Editing a nanobody against a bacterial response regulator receiver protein

The surface this nanobody covers on its target, a bacterial response regulator receiver protein, centres on a helix near the N-terminus, with a loop and the start of a later helix alongside. Acidic and hydrophobic side chains lie close together across it.

Target sequence: MLMADDDVEDCMLATEAFEASGAAGAFSCVKDGIELMEYLSERVRSVAEELPGLILLDLNMPRKDGREALVEIKAEPALKHIPIVILTTSREGRDMTFTREAGANSFITKPDTFDEWVQIMKSLAQRWLAE

Starting nanobody: QVQLVESGGGLVQAGGSLRLSCAASRRTDDIYIRAWFRQAPGKEREFVAKIYRRKGITTYGDSVKGRFTISRDNAEYLVYLQMDSLKPEDTAVYYCAAAEFGYNSQKTEPYDYWGQGTQVTVSS

Predicted structure:
């Protein structure tokens, strides 16, 4: 599972919640849309590395935001199959509509408690990362 | 780089309450996690509670959930542990800890800074 988010605390919360969920596999975090696209491009090129089974994508990031990254990923034939879940503080209906139309698989507002973070990670792993 | 000092320990009867404080030697705006651990005689150090700096999200050990509350001051110098409905099993040395960055923060390894500990004794 790969998360793109510029908030260090959210990356730490998400990582610890993933481990507490008991899900198998690795969790990684990149800090913006530029690093996200670089991470994905490296794995598509000549290196036999696995693409992530799920991307958690924050919308508000520096340099390249999540809306831009979503469009670019879904336009790329080598990447468009990867499930994308929006995980963000935004509650705007405009963002929910845009991201759904751009090909996001789900839209989740970041929770306020650790137990909710764990439940989200458990649900996401069961839905998207079934062994 | 930061010194942590616990205070507020002491003797209390079962069912009673106690509030621990942990003072940092400076603002901790580069410290993402503040926590409490405890160690009873002959046991390993046990996770009690932690708080994430920016969002104030808290996590508790199973044995204290619902009875203990971690909190912080607005200036990020002080972290508190309010301990209610105390049991003899809560008798331990209580340590505050801080991590600049860390995963597995219910374990001791990620924590860079530790206080000296304060004794809490709960009599039956």
């Amino acid at each position: 599972m790969l998360m793109a988010d510029d908030d260090v605390e959210d990356c730490m919360l998400a990582t610890e919640a993933f481990e507490a969920s008991g899900a198998a596999g690795a969790f990684s975090c990149v800090k913006d849309g530029i690093e996200l696209m670089e991470y994905l491009s490296e794995r598509v090129r000549s290196v036999a590395e696995e693409l992530p089974g799920l991307i958690l994508l924050d919308l508000n990031m520096p340099r390249k935001d999540g809306r831009e990254a979503l469009v670019e990923i879904k336009a790329e034939p080598a990447l468009k199959h990867i499930p994308i879940v929006i995980l963000t503080t935004s509650r705007e209906g405009r963002d929910m509509t845009f991201t759904r139309e751009a090909g996001a698989n789900s839209f989740i507002t970041k929770p306020d408690t650790f137990d909710e973070w764990v439940q989200i990670m458990k649900s996401l792993a069961q839905r998207w990362l079934a062994e | 780089q930061v010194q942590l000092v616990e205070s507020g320990g002491g003797l209390v009867q079962a069912g009673g309450s106690l509030r621990l404080s942990c003072a940092a030697s400076r603002r901790t705006d580069d410290i993402y996690i503040r926590a409490w651990f405890r160690q009873a005689p002959g046991k390993e150090r046990e996770f009690v509670a932690k708080i994430y700096r920016r969002k104030g999200i808290t996590t508790y050990g199973d044995s204290v959930k619902g009875r203990f509350t971690i909190s912080r001051d607005n200036a990020e110098y002080l972290v508190y542990l309010q301990m209610d409905s105390l049991k003899p099993e809560d008798t331990a040395v209580y340590y505050c800890a801080a991590a600049e960055f860390g995963y597995n923060s219910q374990k001791t390894e990620p924590y860079d800074y530790w206080g000296q500990g304060t004794q809490v004794t709960v009599s039956s």

All structures and binding effects here are computed rather than measured, so they may be mistaken. Numbering is sequential along each chain and follows no antibody scheme. Residues belong to the nanobody unless marked as the target's, and each design is built from and compared with the incumbent, the best design so far.

1. F101->L in CDR3 is predicted to impair binding. An aromatic ring gives way to a smaller, branched side chain, but neither version docks reliably, so no contact can explain the result.

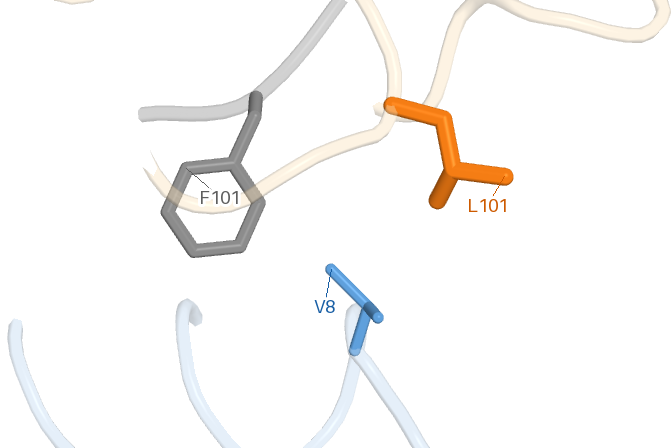
F101->L near target V8, with the old binder laid onto the new pose, the old side chain gray, the new one orange and the target residue blue. Only one of the repeated predictions is pictured each time, with dashes for its possible hydrogen bonds; only those that persist from model to model count as bonds in the text.

2. Y32->G in CDR1 with I57->D in CDR2 comes out behind in the prediction. The pair removes a ring and swaps a hydrophobic group for a charge, and the nanobody's placement stays uncertain.

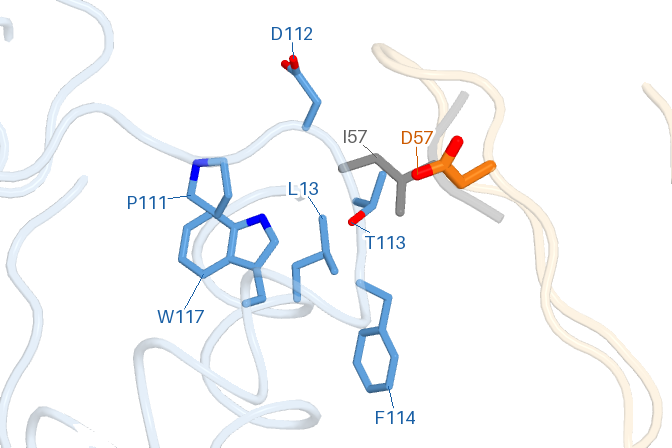
I57->D with target L13, D112, F114 and W117.

3. With I57->H alone, computed binding goes down. The polar imidazole serves less well than isoleucine, though without a dependable complex the reason is unknown.

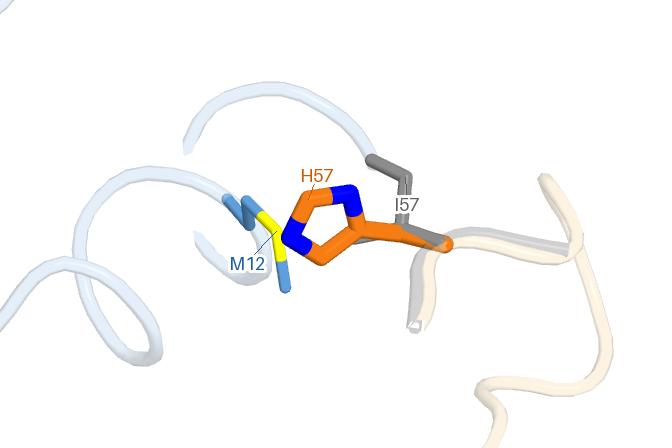
I57->H near target M12, with the old binder laid onto the new pose.

4. For I57->P plus G102->D in CDR3, predicted binding is weaker. Both edits restrict the shapes a loop can take, which is a possible cost, but there is no settled interface to inspect.

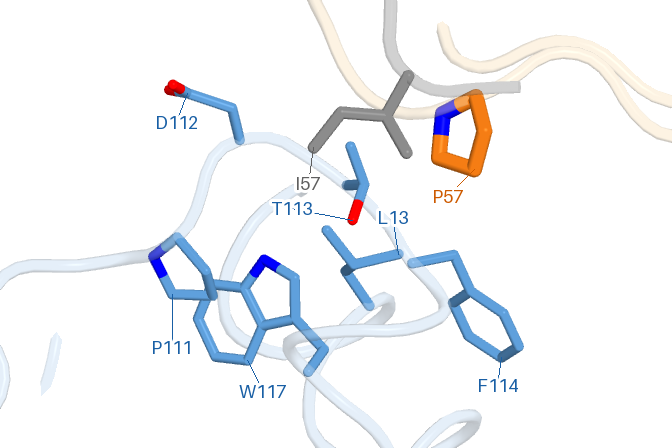
I57->P with target L13, D112, F114 and W117.

5. K55->E in CDR2 and Y103->F in CDR3 together come out behind in the prediction. One reverses a charge and the other deletes a hydroxyl. Glutamate may suit an acidic target poorly, although the docking is too uncertain to confirm that.

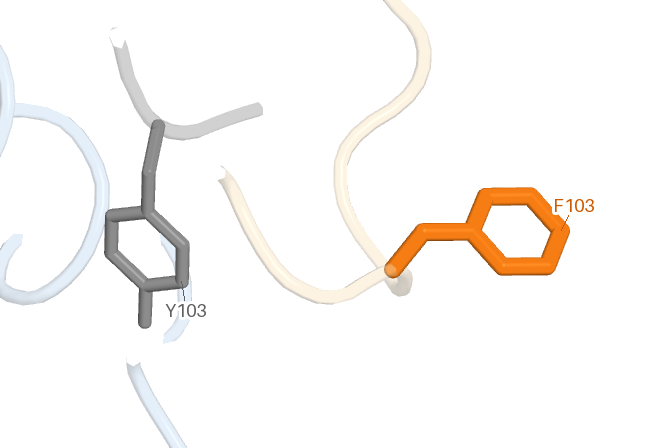
Y103->F, with the old binder laid onto the new pose and no target residue near enough to draw.

6. Combining Y32->F with T58->P in CDR2 is predicted to impair binding. Both positions lose a hydroxyl, and proline also removes a backbone hydrogen-bond donor. No trustworthy contacts show which change matters.

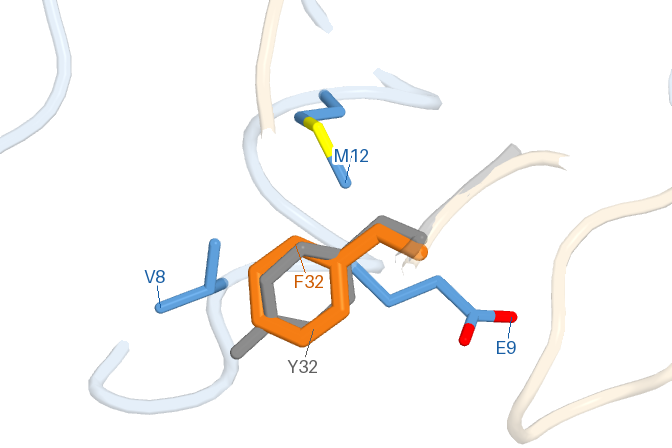
Y32->F with target V8, E9 and M12.

7. After R54->H in CDR2 and N104->K in CDR3, computed binding goes down. A positive charge effectively moves between loops, and the binding mode remains unresolved.

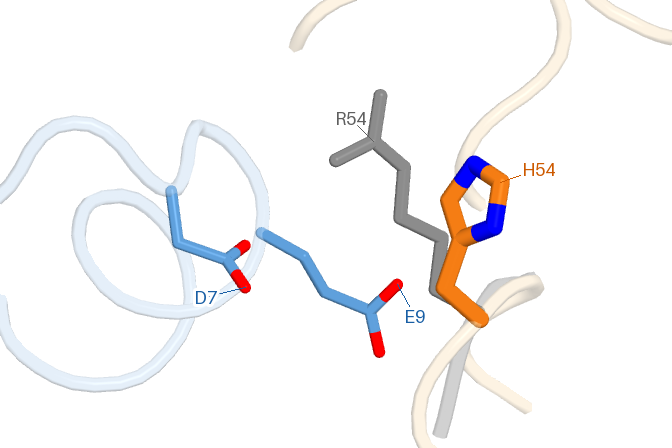
R54->H with target D7 and E9.

8. G56->N and T59->S, both in CDR2, give weaker predicted binding. They give up some backbone freedom and a methyl group, again without a reliable placement. The starting nanobody is still the incumbent.

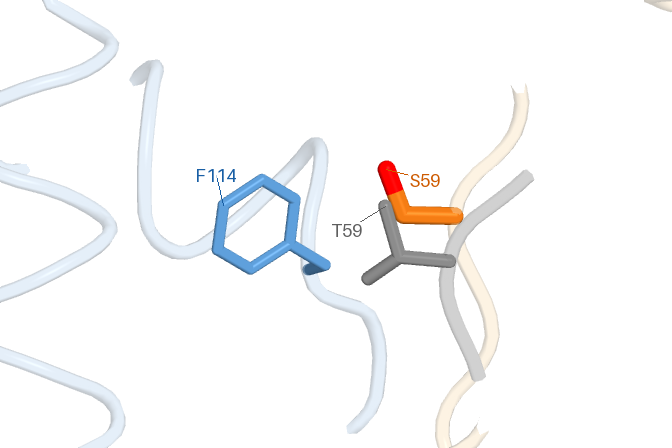
T59->S with target F114.

9. R53->L in CDR2 with Q106->E in CDR3 is predicted to improve binding. The nanobody now takes a definite position, with L53 making a backbone hydrogen bond to target E9, while E106 has no lasting contact. That bond does not require a leucine side chain, so replacing arginine may instead help the loop settle, but neither edit is tested alone. Both carry forward.

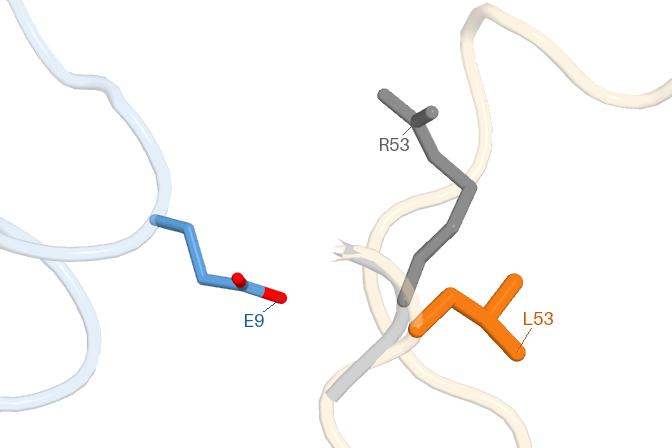
R53->L with target E9.

10. With T58->A and F101->E, computed binding goes up. Position 58 only grazes target F114 before and after. F101 rested against target M12, and E101 keeps that contact, adds target V8 and forms a salt bridge with target K31. Meanwhile Y52 shifts its packing from target E9 to M12. Glutamate plausibly fits because its methylenes can pack while its tip pairs with lysine, though its effect is not isolated. Both edits join the incumbent.

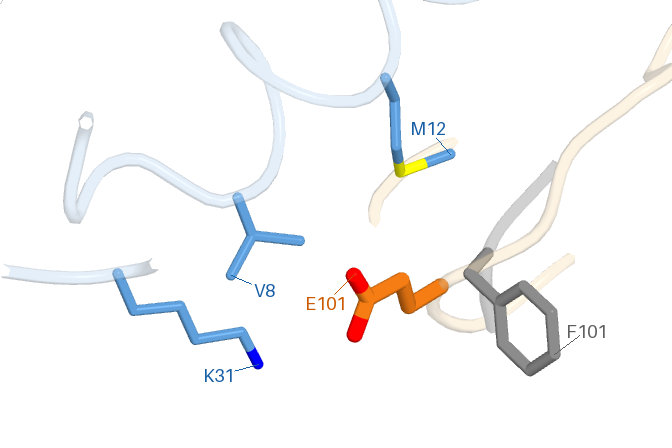
F101->E with target V8, M12 and K31.

11. K55->R paired with E100->W in CDR3 comes out behind in the prediction. K55 formed salt bridges with target D7 and D10. R55 keeps the contacts with target E9 and D10 but trades D7 for D112 and the P111 backbone, while R54 takes up target D7. W100, like E100, only brushes target M12. The contacts show no obvious net loss; a large hydrophobic ring left with little to pack against is one possible cost.

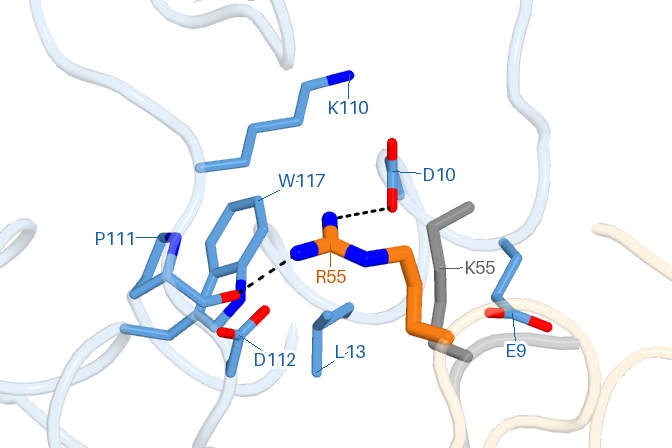
K55->R with target E9, D10, P111 and D112.

12. For Y32->L with Y103->L, predicted binding is far weaker. Y32 lay against target V8, E9 and M12, whereas L32 scarcely reaches V8 and E9. L103 holds target T15 but loses M12. I33 also comes off target M12, and E101 off target V8. The broad rings probably cover this part of the helix in a way leucine cannot, although the loss cannot be divided between the edits.

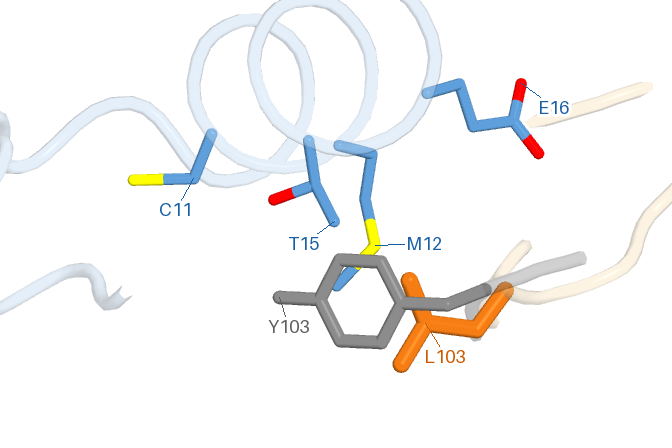
Y103->L with target C11, M12, T15 and E16.

13. I57->L together with S105->G in CDR3 is predicted to impair binding. L57 stays on target L13 and F114, exchanging D112 for T113. S105 hydrogen-bonded to target E16 through both backbone and side chain, while G105 merely skims target T15, E19 and F27. N104 also loses its backbone bond to target E16, and Y103 leaves target T15. A loosened CDR3 seems the likelier cause.

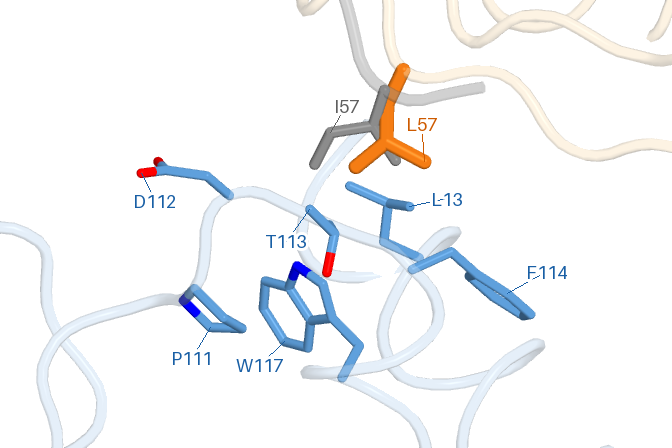
I57->L with target L13, D112, T113 and F114.

14. G102->S on its own comes out ahead in the prediction. Either residue makes only glancing contact with target M12 and E16, so the local contacts do not explain the gain. Framework residue K65 acquires a salt bridge with target D115, and serine may act indirectly by steadying CDR3. S102 enters the incumbent.

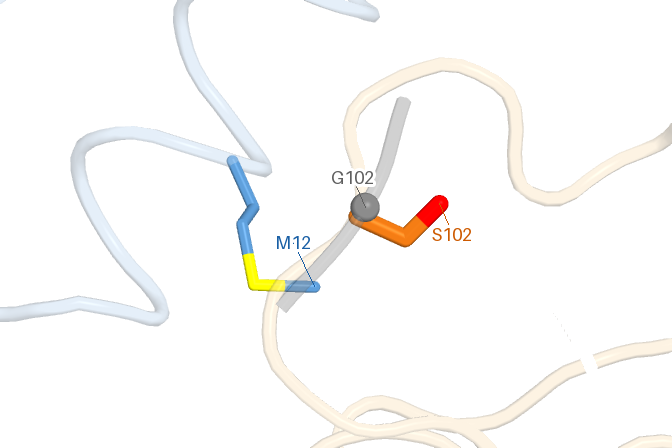
G102->S with target M12.

15. With R54->K and S102->G, computed binding goes down. K54 retains the packing and backbone bond to target E9 but lacks arginine's salt bridge to it. G102 only grazes target M12. Y32 comes off target E9, Y52 slides from target M12 to E9, and the K65 bridge disappears. Since this undoes the previous gain, lysine need not be responsible.

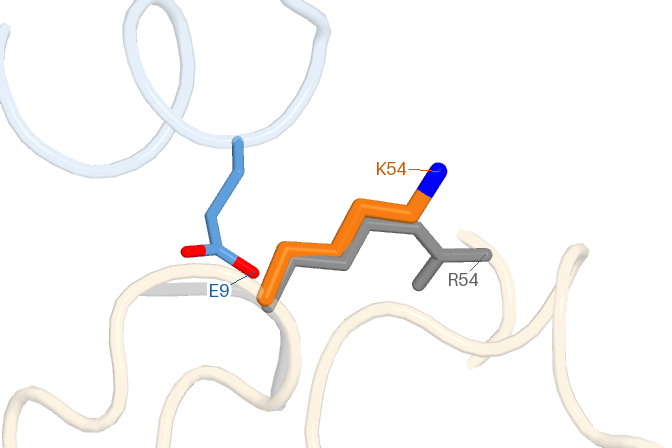
R54->K with target E9.

16. Y32->H with P110->G in CDR3 gives stronger predicted binding. H32 preserves tyrosine's packing on target V8, E9 and M12 and adds a hydrogen bond to E9. Position 110 has no persistent contact either way. The gain comes despite losing the L53 backbone bond and R54 salt bridge to target E9, as well as the K65 bridge. A flat ring that also bonds to the acid plausibly helps, but so might a more flexible CDR3. Both edits are kept.

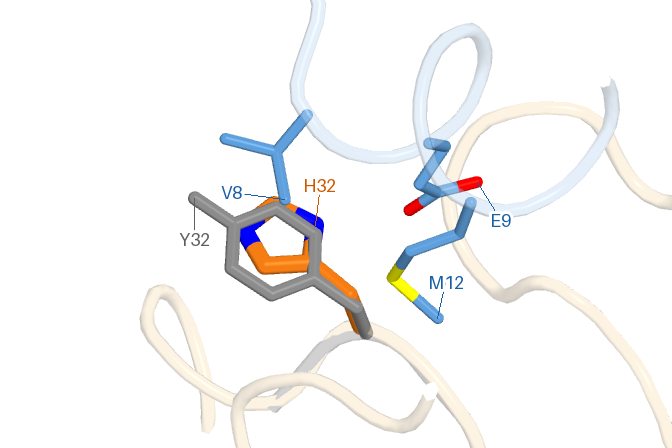
Y32->H with target V8, E9 and M12.

17. E100->Y plus E106->G is predicted to impair binding. Position 100 has no stable target contact in either form, and G106 loses a faint contact with target E16. S105 also loses its backbone bond to target E16, suggesting that these peripheral residues influence the loop's shape.

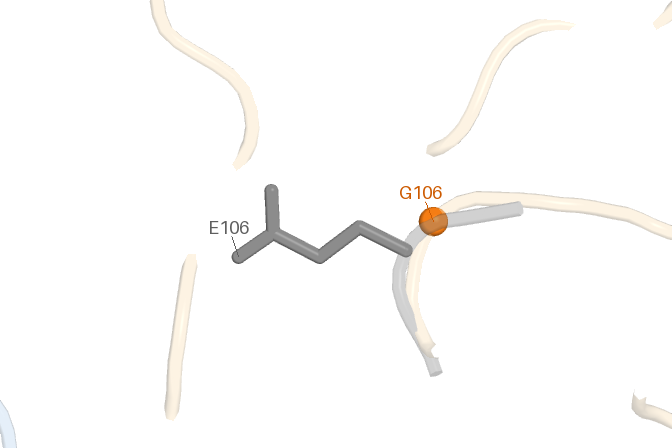
E106->G, with no target residue near enough to draw.

18. Y52->W in CDR2 with Y103->W comes out behind in the prediction. W52 extends its packing beyond target M12 and L13 to E9, E16 and F114, and W103 adds target C11 to M12 and T15. However, the Y52 hydrogen bond and S105 backbone bond to target E16 vanish, E106 sits close to that like charge, and I33 leaves target M12. The extra bulk apparently fails to repay the disrupted polar contacts.

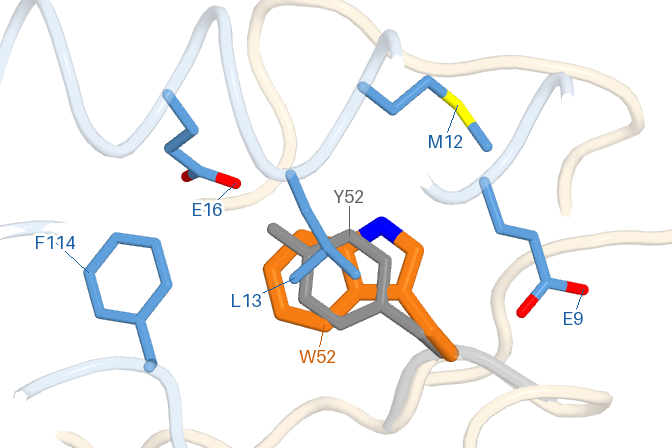
Y52->W with target E9, M12, L13, E16 and F114.

The best overall is design 16, carrying Y32->H, R53->L, T58->A, F101->E, G102->S, Q106->E and P110->G. Its predicted binding is far stronger than the starting nanobody's, with moderate confidence in the modelled interface.

Final nanobody: QVQLVESGGGLVQAGGSLRLSCAASRRTDDIHIRAWFRQAPGKEREFVAKIYLRKGIATYGDSVKGRFTISRDNAEYLVYLQMDSLKPEDTAVYYCAAAEESYNSEKTEGYDYWGQGTQVTVSS

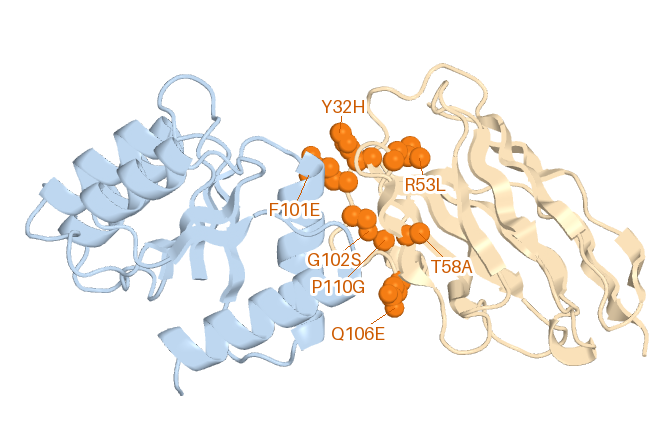
The whole final complex, with the target pale blue, the binder pale orange and side chains that differ from the start as orange spheres.

The predictions favor a binder that covers the helix's hydrophobic residues and gives the surrounding acids polar partners. Target M12 is the hub, enclosed by H32, I33, Y52, E101 and Y103. Flat, moderately sized rings appear to suit 32, 52 and 103. Glutamate at 101 also packs on target V8, though its bridge to target K31 is absent from the final model. Nearby, the branched I57 covers target L13 and D112 through F114, and T59 also rests on target F114.

For the acids, the favored arrangement has K55 pairing with target D7 and D10, and H32 and the backbone at 54 and 55 bonding to target E9. Target E16 takes a positive charge from K50 and hydroxyls from Y52 and S105. Serine is preferred to glycine at 102 despite little direct contact. Mostly on the evidence of paired edits, the predictions argue against leucines at 32 and 103, tryptophans at 52 and 103, aromatic bulk at 100, and loop changes that break the hydrogen bonds to target E16.